The starting design was a minibinder of 81 residues directed at the outer membrane chaperone Skp (OmpH) from Methylovorus. It lay with its second and third helices against the target's strands and a neighboring helix. All structures and outcomes here were computed, so the effects on binding, however plausible, remain unmeasured predictions.

Target sequence: MKTLKHIALAATLALASMHASAEIKIGYVHLQTVMQSPQFLATGQKLQAEFKPRNAELQQAYKQLEDRETAFSKDSLTMTESVARTKRRDLNNQRVDLERRQRALQEEFEQRKKDELANLQDRINKAVTAVAQSEGYDIVFYNTSAYVGKRVDITDKIIKQLK

Starting binder sequence: SFREEVERRLEERRAAARGNLGAQFEFRNLERNARRVYRIAERAARDPSAISPERLELARRILLASLENGSGSRVSPEDSD

Computed backbone of the complex, before any changes:
């Protein structure tokens, strides 16, 4: 009788001790919110500001070429055949060059966007690692539609860490 | 079969992520999380009182949900700058 009570008490204390074991600490990051952070938006705005004037210069050059092509269309009737042929070749060469420059600018812009995205992704990963280490998170999930309470959402902490 | 289902979905995401840096970033994080859930499940199997069954099941559900709707391009913003 008393021996069974001591065994039951010991088992109860052992179970309570086991329930005091560390719980899994789960975090969640909403990447769309991070990508709308001031730092990310500023990167995009800076990139646009860099490329906008370069694109405008190219559009101005296209306008100038179009004016020259129009003038040639009017003046060609009074040119010798050899002069007209040379002028037409020069205009065609200018158009090919502008088309090449436009393609190169677009390719550079796309590459710069990829480079900036890769840099941001690296910074997010470092920020998540730092927060997980300092606050003891065992798992941090990204972009899930599962139940995400405010207790597990660390998105704002990641945004602050990016600063 | 939990692991088998996770590994199947991971392979689908790996294949869909080719050529997309944002999707590859998401895939690497999903793969890391899967390994952590596996490790936690193994610890729970060795010592059933070490991990709350409810917390383990929550982690498993979140992992599977994260594998369903993570578009490969979700980390890459549109050209709306």

On helix 2, the binder's Phe25 packed against the target's Gln121, Ile124 and Tyr142, while its Asn33 hydrogen-bonded to the target backbone at Val140. On helix 3, its Leu58, Ile62 and Leu63 covered the target's Ile26 and Phe141. In what follows, mutated residues are the binder's, and the partners they touch are the target's.

Trial 1 changed Leu21 to His, Phe25 to Leu and Arg32 to Val. Phe25 was well packed, whereas Leu21 only grazed Lys114 and Gln121, and Arg32 grazed Asn125. The variant ranked worse and could not be placed confidently on the target. Losing the aromatic ring is a plausible cause, though it was not tested alone.

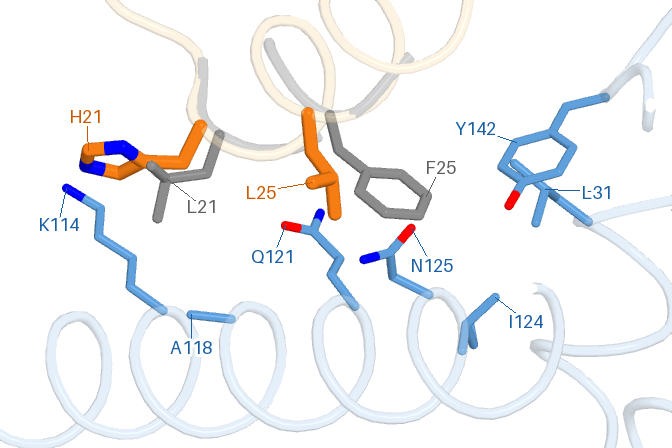
Phe25 to Leu and Leu21 to His, overlaid on the earlier pose near Lys114, Gln121 and Tyr142, with old side chains gray, new ones orange and target residues blue. Only one of the repeated predictions is pictured each time, with dashes for its possible hydrogen bonds; only those that persist from model to model count as bonds in the text.

Trial 2 combined Ala59 to Gly, Ile62 to Phe and Asp79 to Glu. Ala59 lay lightly against the strands, Ile62 packed on Phe141, and Asp79 had no steady partner. Predicted affinity fell, again without a reliable pose. Glycine may have loosened helix 3, or the larger ring may have crowded Phe141.

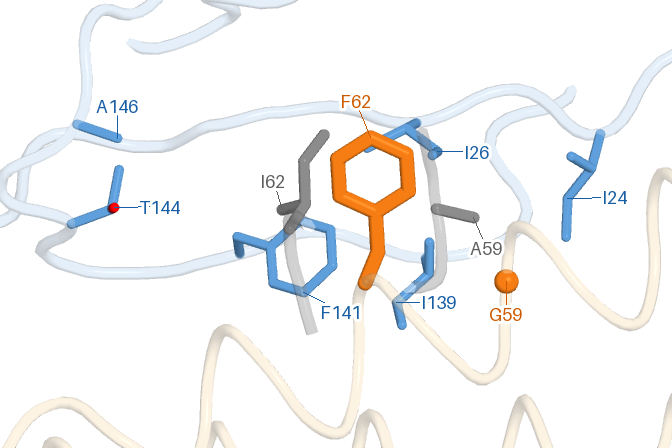
Ile62 to Phe and Ala59 to Gly, near Ile26, Ile139 and Phe141.

Trial 3 made Phe25 to Trp, Asn33 to Asp and Val37 to Ile, altering the ring on Tyr142, the bond to Val140 and a faint contact with Ile139. The ranking was essentially unchanged. In a shifted pose, Trp25 also reached Leu31 and Ile37 packed on Ile139 and Phe141, but Asp33 lost the backbone bond. Extra packing may have offset that loss.

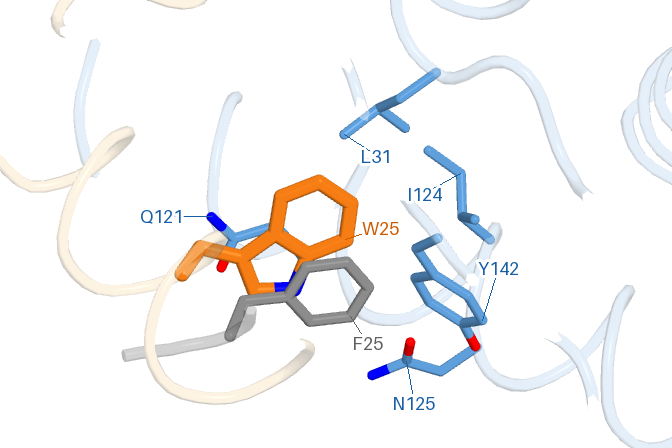
Phe25 to Trp, among Leu31, Gln121, Ile124 and Tyr142.

Trial 4 changed only Asp81 to Trp, at the tip of the binder's tail, where the aspartate had no lasting contact. The result was a large predicted gain. The pose shifted, and Trp81 settled among Phe40, Thr43, Gly44, Leu47, Lys113, Glu116, Leu117 and Leu120, with its backbone bonding to Gln48. The binder's Pro77 also came to rest on Met35. Burying a broad ring in this largely nonpolar helical pocket probably anchored the tail. This became the working design.

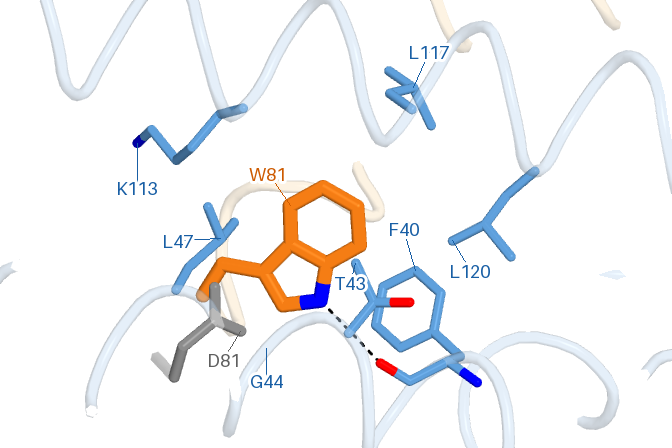
Asp81 to Trp, with Phe40, Leu47, Lys113 and Leu117.

Trial 5 introduced Glu26 to Gln, Asn33 to Arg and Ala59 to Glu. Glu26 now only brushed Asn143, Asn33 still bonded to Val140, and Ala59 faced Ile26, Ile139 and Phe141. The variant was predicted to bind far worse, and no dependable pose emerged. Two long, charged side chains were probably hard to accommodate against the hydrophobic strands.

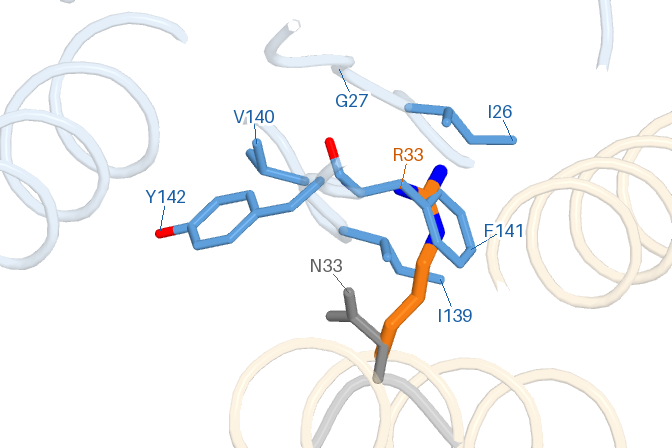
Asn33 to Arg, overlaid on the earlier pose beside Ile139, Val140 and Phe141.

Trial 6 joined Phe25 to Trp with Ser66 to Asn and Ser80 to Glu. Phe25 by now also touched Leu31 and Asn125; Ser66 skimmed Phe141 and Thr144, and Ser80 skimmed Phe40. This set ranked better and was carried forward. Trp25 kept the packing and added a hydrogen bond to Asn125, while Asn66 made only light contacts and Glu80 no steady ones. Tryptophan's ring NH, which phenylalanine lacks, may suit this partly polar site, although the credit cannot be divided.

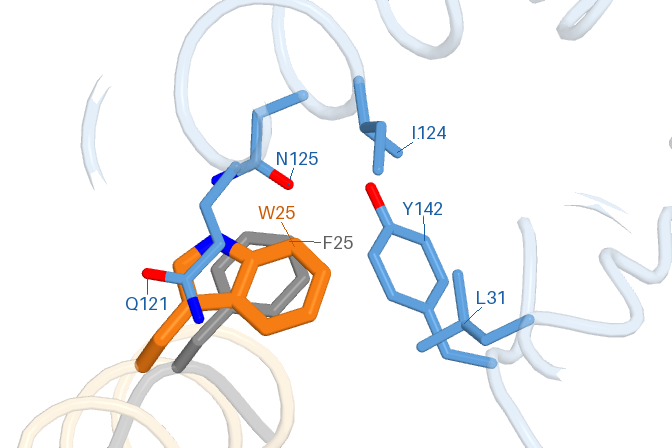
Phe25 to Trp, with Leu31, Gln121, Asn125 and Tyr142.

Trial 7 tested Ile62 to Ala, trimming a side chain that rested on Phe141 and Val148. Predicted affinity held steady. Ala62 still reached Phe141, and the binder's Asn66 gained a bond to the Asn143 backbone, so bulk at position 62 seemed dispensable. The working design kept Ile62.

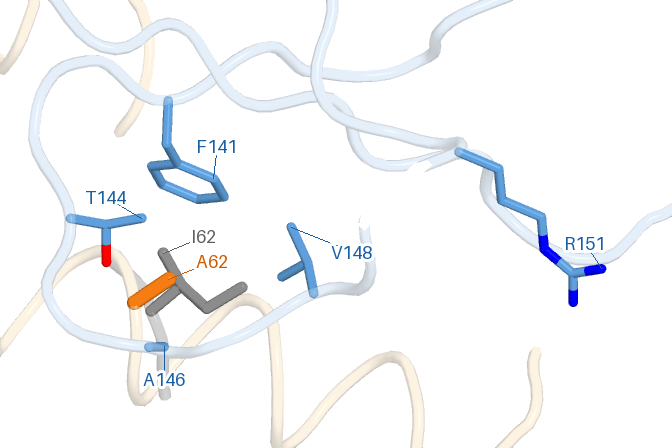
Ile62 to Ala, near Phe141 and Val148.

Trial 8 made Ala50 to Val, Ile51 to Phe and Ala65 to Pro. Ile51 packed on Ile24, while the two alanines just reached Ala22 and Ala146, respectively. A large predicted loss followed. Phe51 stayed on Ile24 and Val50 gained a backbone bond to Ala22, so the contacts offer little explanation. Proline, which cannot donate a backbone hydrogen bond, may have distorted helix 3.

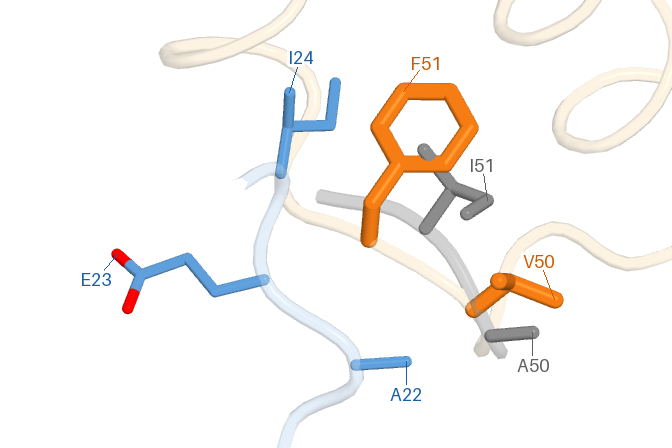
Ile51 to Phe and Ala50 to Val, beside Ala22, Glu23 and Ile24.

Trial 9 combined Asn33 to Trp, Arg55 to Asp and Ser71 to Asn. Asn33 bonded to the Val140 backbone and Arg55 to those of Ile24 and Lys150; Ser71 had no regular partner. The variant ranked far worse. Trp33 packed on the strands and Asp55 formed a salt bridge with Arg151, but those backbone bonds vanished and the pose shifted. The binder's Trp25 left Leu31 and Gln121, suggesting that bulk at position 33 had displaced helix 2.

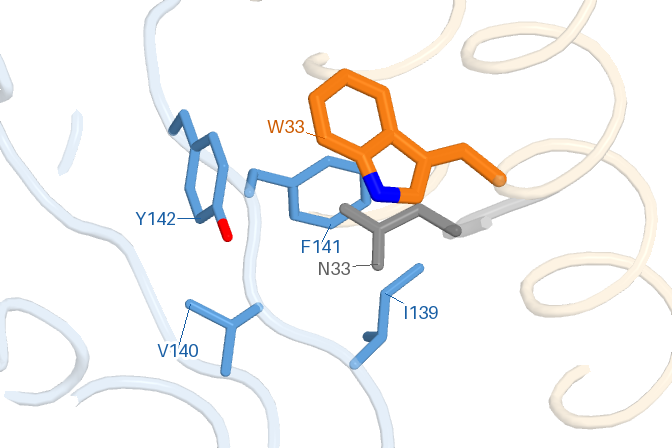
Asn33 to Trp, against Ile139, Val140, Phe141 and Tyr142.

Trial 10 changed Gly22 to Thr, Ile51 to Gln and Arg55 to Gln. Gly22 hardly reached Gln121, and the other two packed on Ile24, with Arg55 also making its backbone bonds. Predicted affinity rose, and the working design took all three mutations. Both glutamines stayed on Ile24, Thr22 bonded to Gln121, and the binder's Trp25 gained a bond to that residue's backbone. The firmer hold on Gln121 may have outweighed the lost arginine bonds.

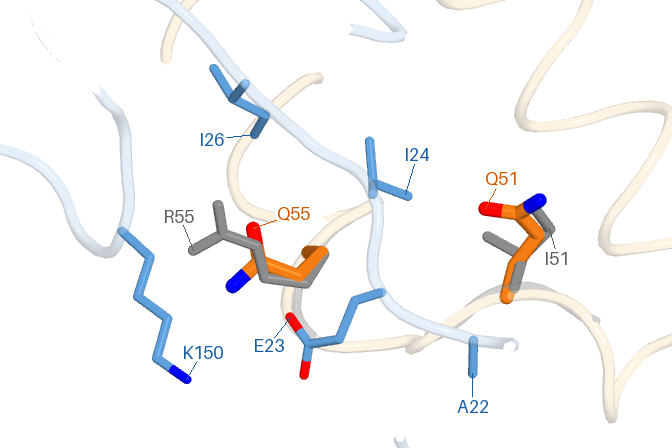
Arg55 to Gln and Ile51 to Gln, near Glu23, Ile24 and Lys150.

Trial 11 made Thr22 to Gly, Ala50 to Leu and Asn66 to Ser. Thr22 bonded to Gln121, Asn66 now bonded to the Tyr142 backbone, and Ala50 grazed Ser21 and Ala22. These mutations were predicted to weaken binding. Both bonds disappeared, as did those from the binder's Trp25 to the Gln121 backbone and its Asn29 to Asn125. Leu50 added little, so the thinner polar network was the likely cause.

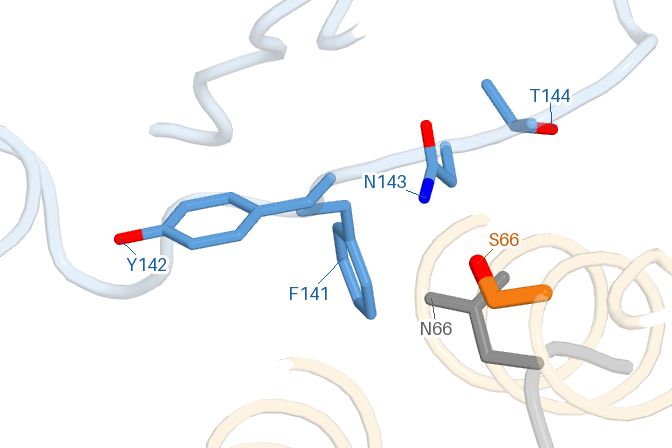
Asn66 to Ser, beside Phe141, Tyr142 and Thr144.

Trial 12 tried Ala59 to Leu, where alanine made slight contact with Ile26 and Phe141. It ranked about level with the working design and was not kept. Leu59 packed on Ile24, Ile139 and Phe141, but helix 2 lost bonds to Gln121 and Asn125. Filling one gap apparently cost contacts elsewhere.

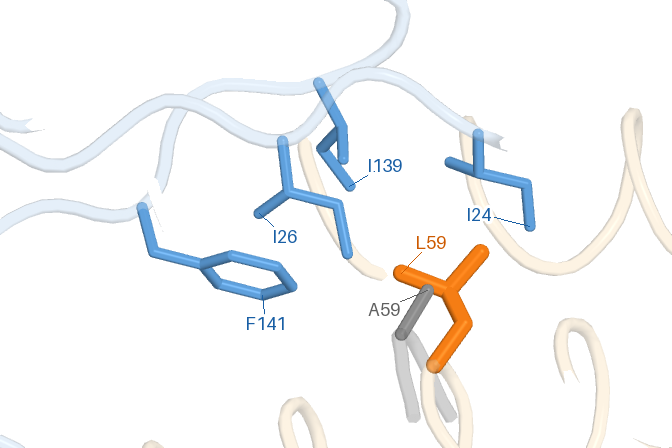
Ala59 to Leu, among Ile24, Ile26, Ile139 and Phe141.

Trial 13 brought Leu21 to Trp, Ala50 to Lys and Trp81 to Glu. Leu21 lay on Lys114 and Leu117, Ala50 skimmed Ser21 and Ala22, and Trp81 filled the helical pocket. The variant was predicted to bind worse. The pose shifted, Glu81 found no steady partner, and the binder's Pro77 lost its packing. Trp21 reached Ala118 and bonded to Gln121, but that evidently could not replace the tail's anchor.

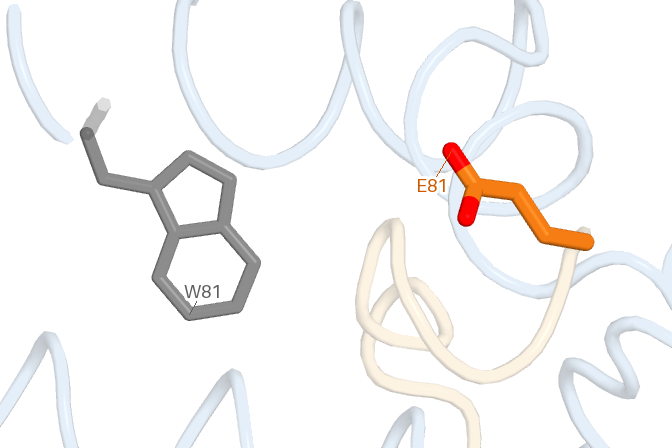
Trp81 to Glu, with the old binder overlaid on the new pose and no target residue close enough to draw.

Trial 14 changed Arg74 to Pro, at a tail position without stable target contacts. There was no clear predicted gain or loss. Pro74 also stayed clear of the target, and a loop presumably accepts proline more readily than a helix does. Arg74 was retained.

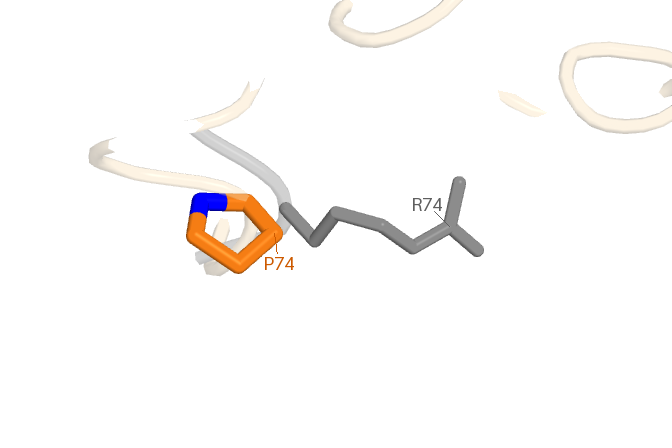
Arg74 to Pro, with no target residue near enough to show.

Trial 15 made Ser73 to Asp, where serine brushed Asn143. The ranking barely moved, and the working design stood. Asp73 made no lasting contact, suggesting that this position mainly served as a linker.

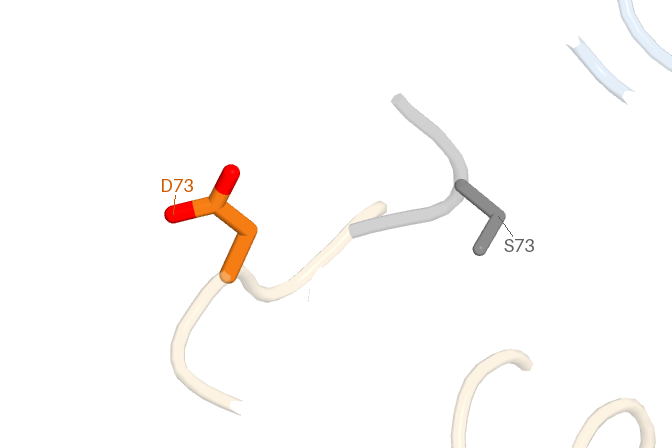
Ser73 to Asp, with the old binder overlaid on the new pose and no target residue within drawing range.

Trial 16 combined Asn29 to Glu, Arg36 to Ile and Leu58 to Lys. Asn29 bonded to Asn125 and packed on Tyr142, Arg36 lay on Ile139, and Leu58 covered Ile26. Predicted affinity fell. Glu29 and Ile36 preserved their contacts, but Lys58 left Ile26, and the binder's Thr22 and Trp25 lost their bonds to Gln121. A charge at the hydrophobic position 58 may have been the main problem.

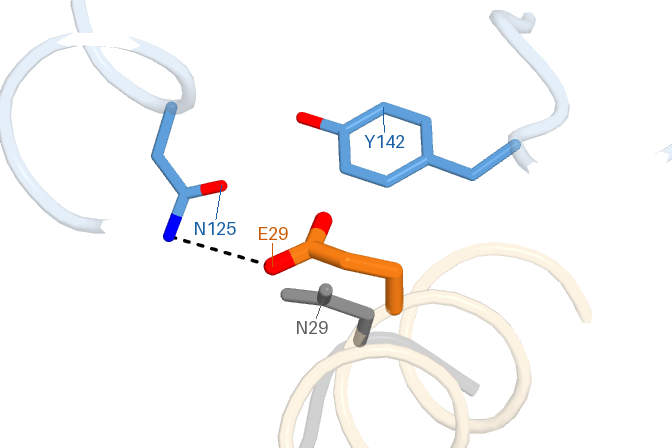
Asn29 to Glu, next to Asn125 and Tyr142.

The best design overall was that of trial 10, which ranked far better than the start and had a confidently predicted interface. It carried Gly22 to Thr, Phe25 to Trp, Ile51 to Gln, Arg55 to Gln, Ser66 to Asn, Ser80 to Glu and Asp81 to Trp.

Final binder sequence: SFREEVERRLEERRAAARGNLTAQWEFRNLERNARRVYRIAERAARDPSAQSPEQLELARRILLANLENGSGSRVSPEDEW

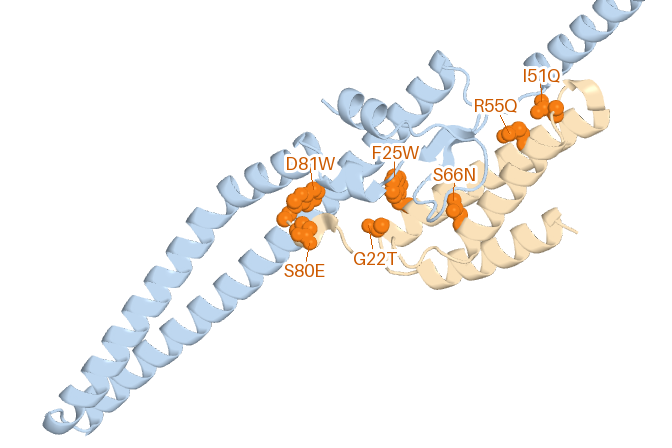
The whole final complex, with the target pale blue, the binder pale orange and side chains that differ from the start as orange spheres.

Against this target, the predictions favor above all a tryptophan at binder position 81, buried among the target's Phe40, Leu47 and Leu117; this was the only gain traced to a single mutation. They also favor a large aromatic at binder position 25, with compact polar residues at 22, 29, 33 and 66 to bond with the target's Gln121, Asn125 and the backbone of Val140 and Tyr142. The target's Ile26 and Phe141 appear to want nonpolar cover from binder positions 58, 62 and 63, though alanine sufficed at 62, and its Ile24 accepted glutamines at 51 and 55. On the less certain evidence of combined mutations, the predictions argue against bulk at binder position 33, charge at 58 or 59, an acidic residue at 81, and proline within helix 3.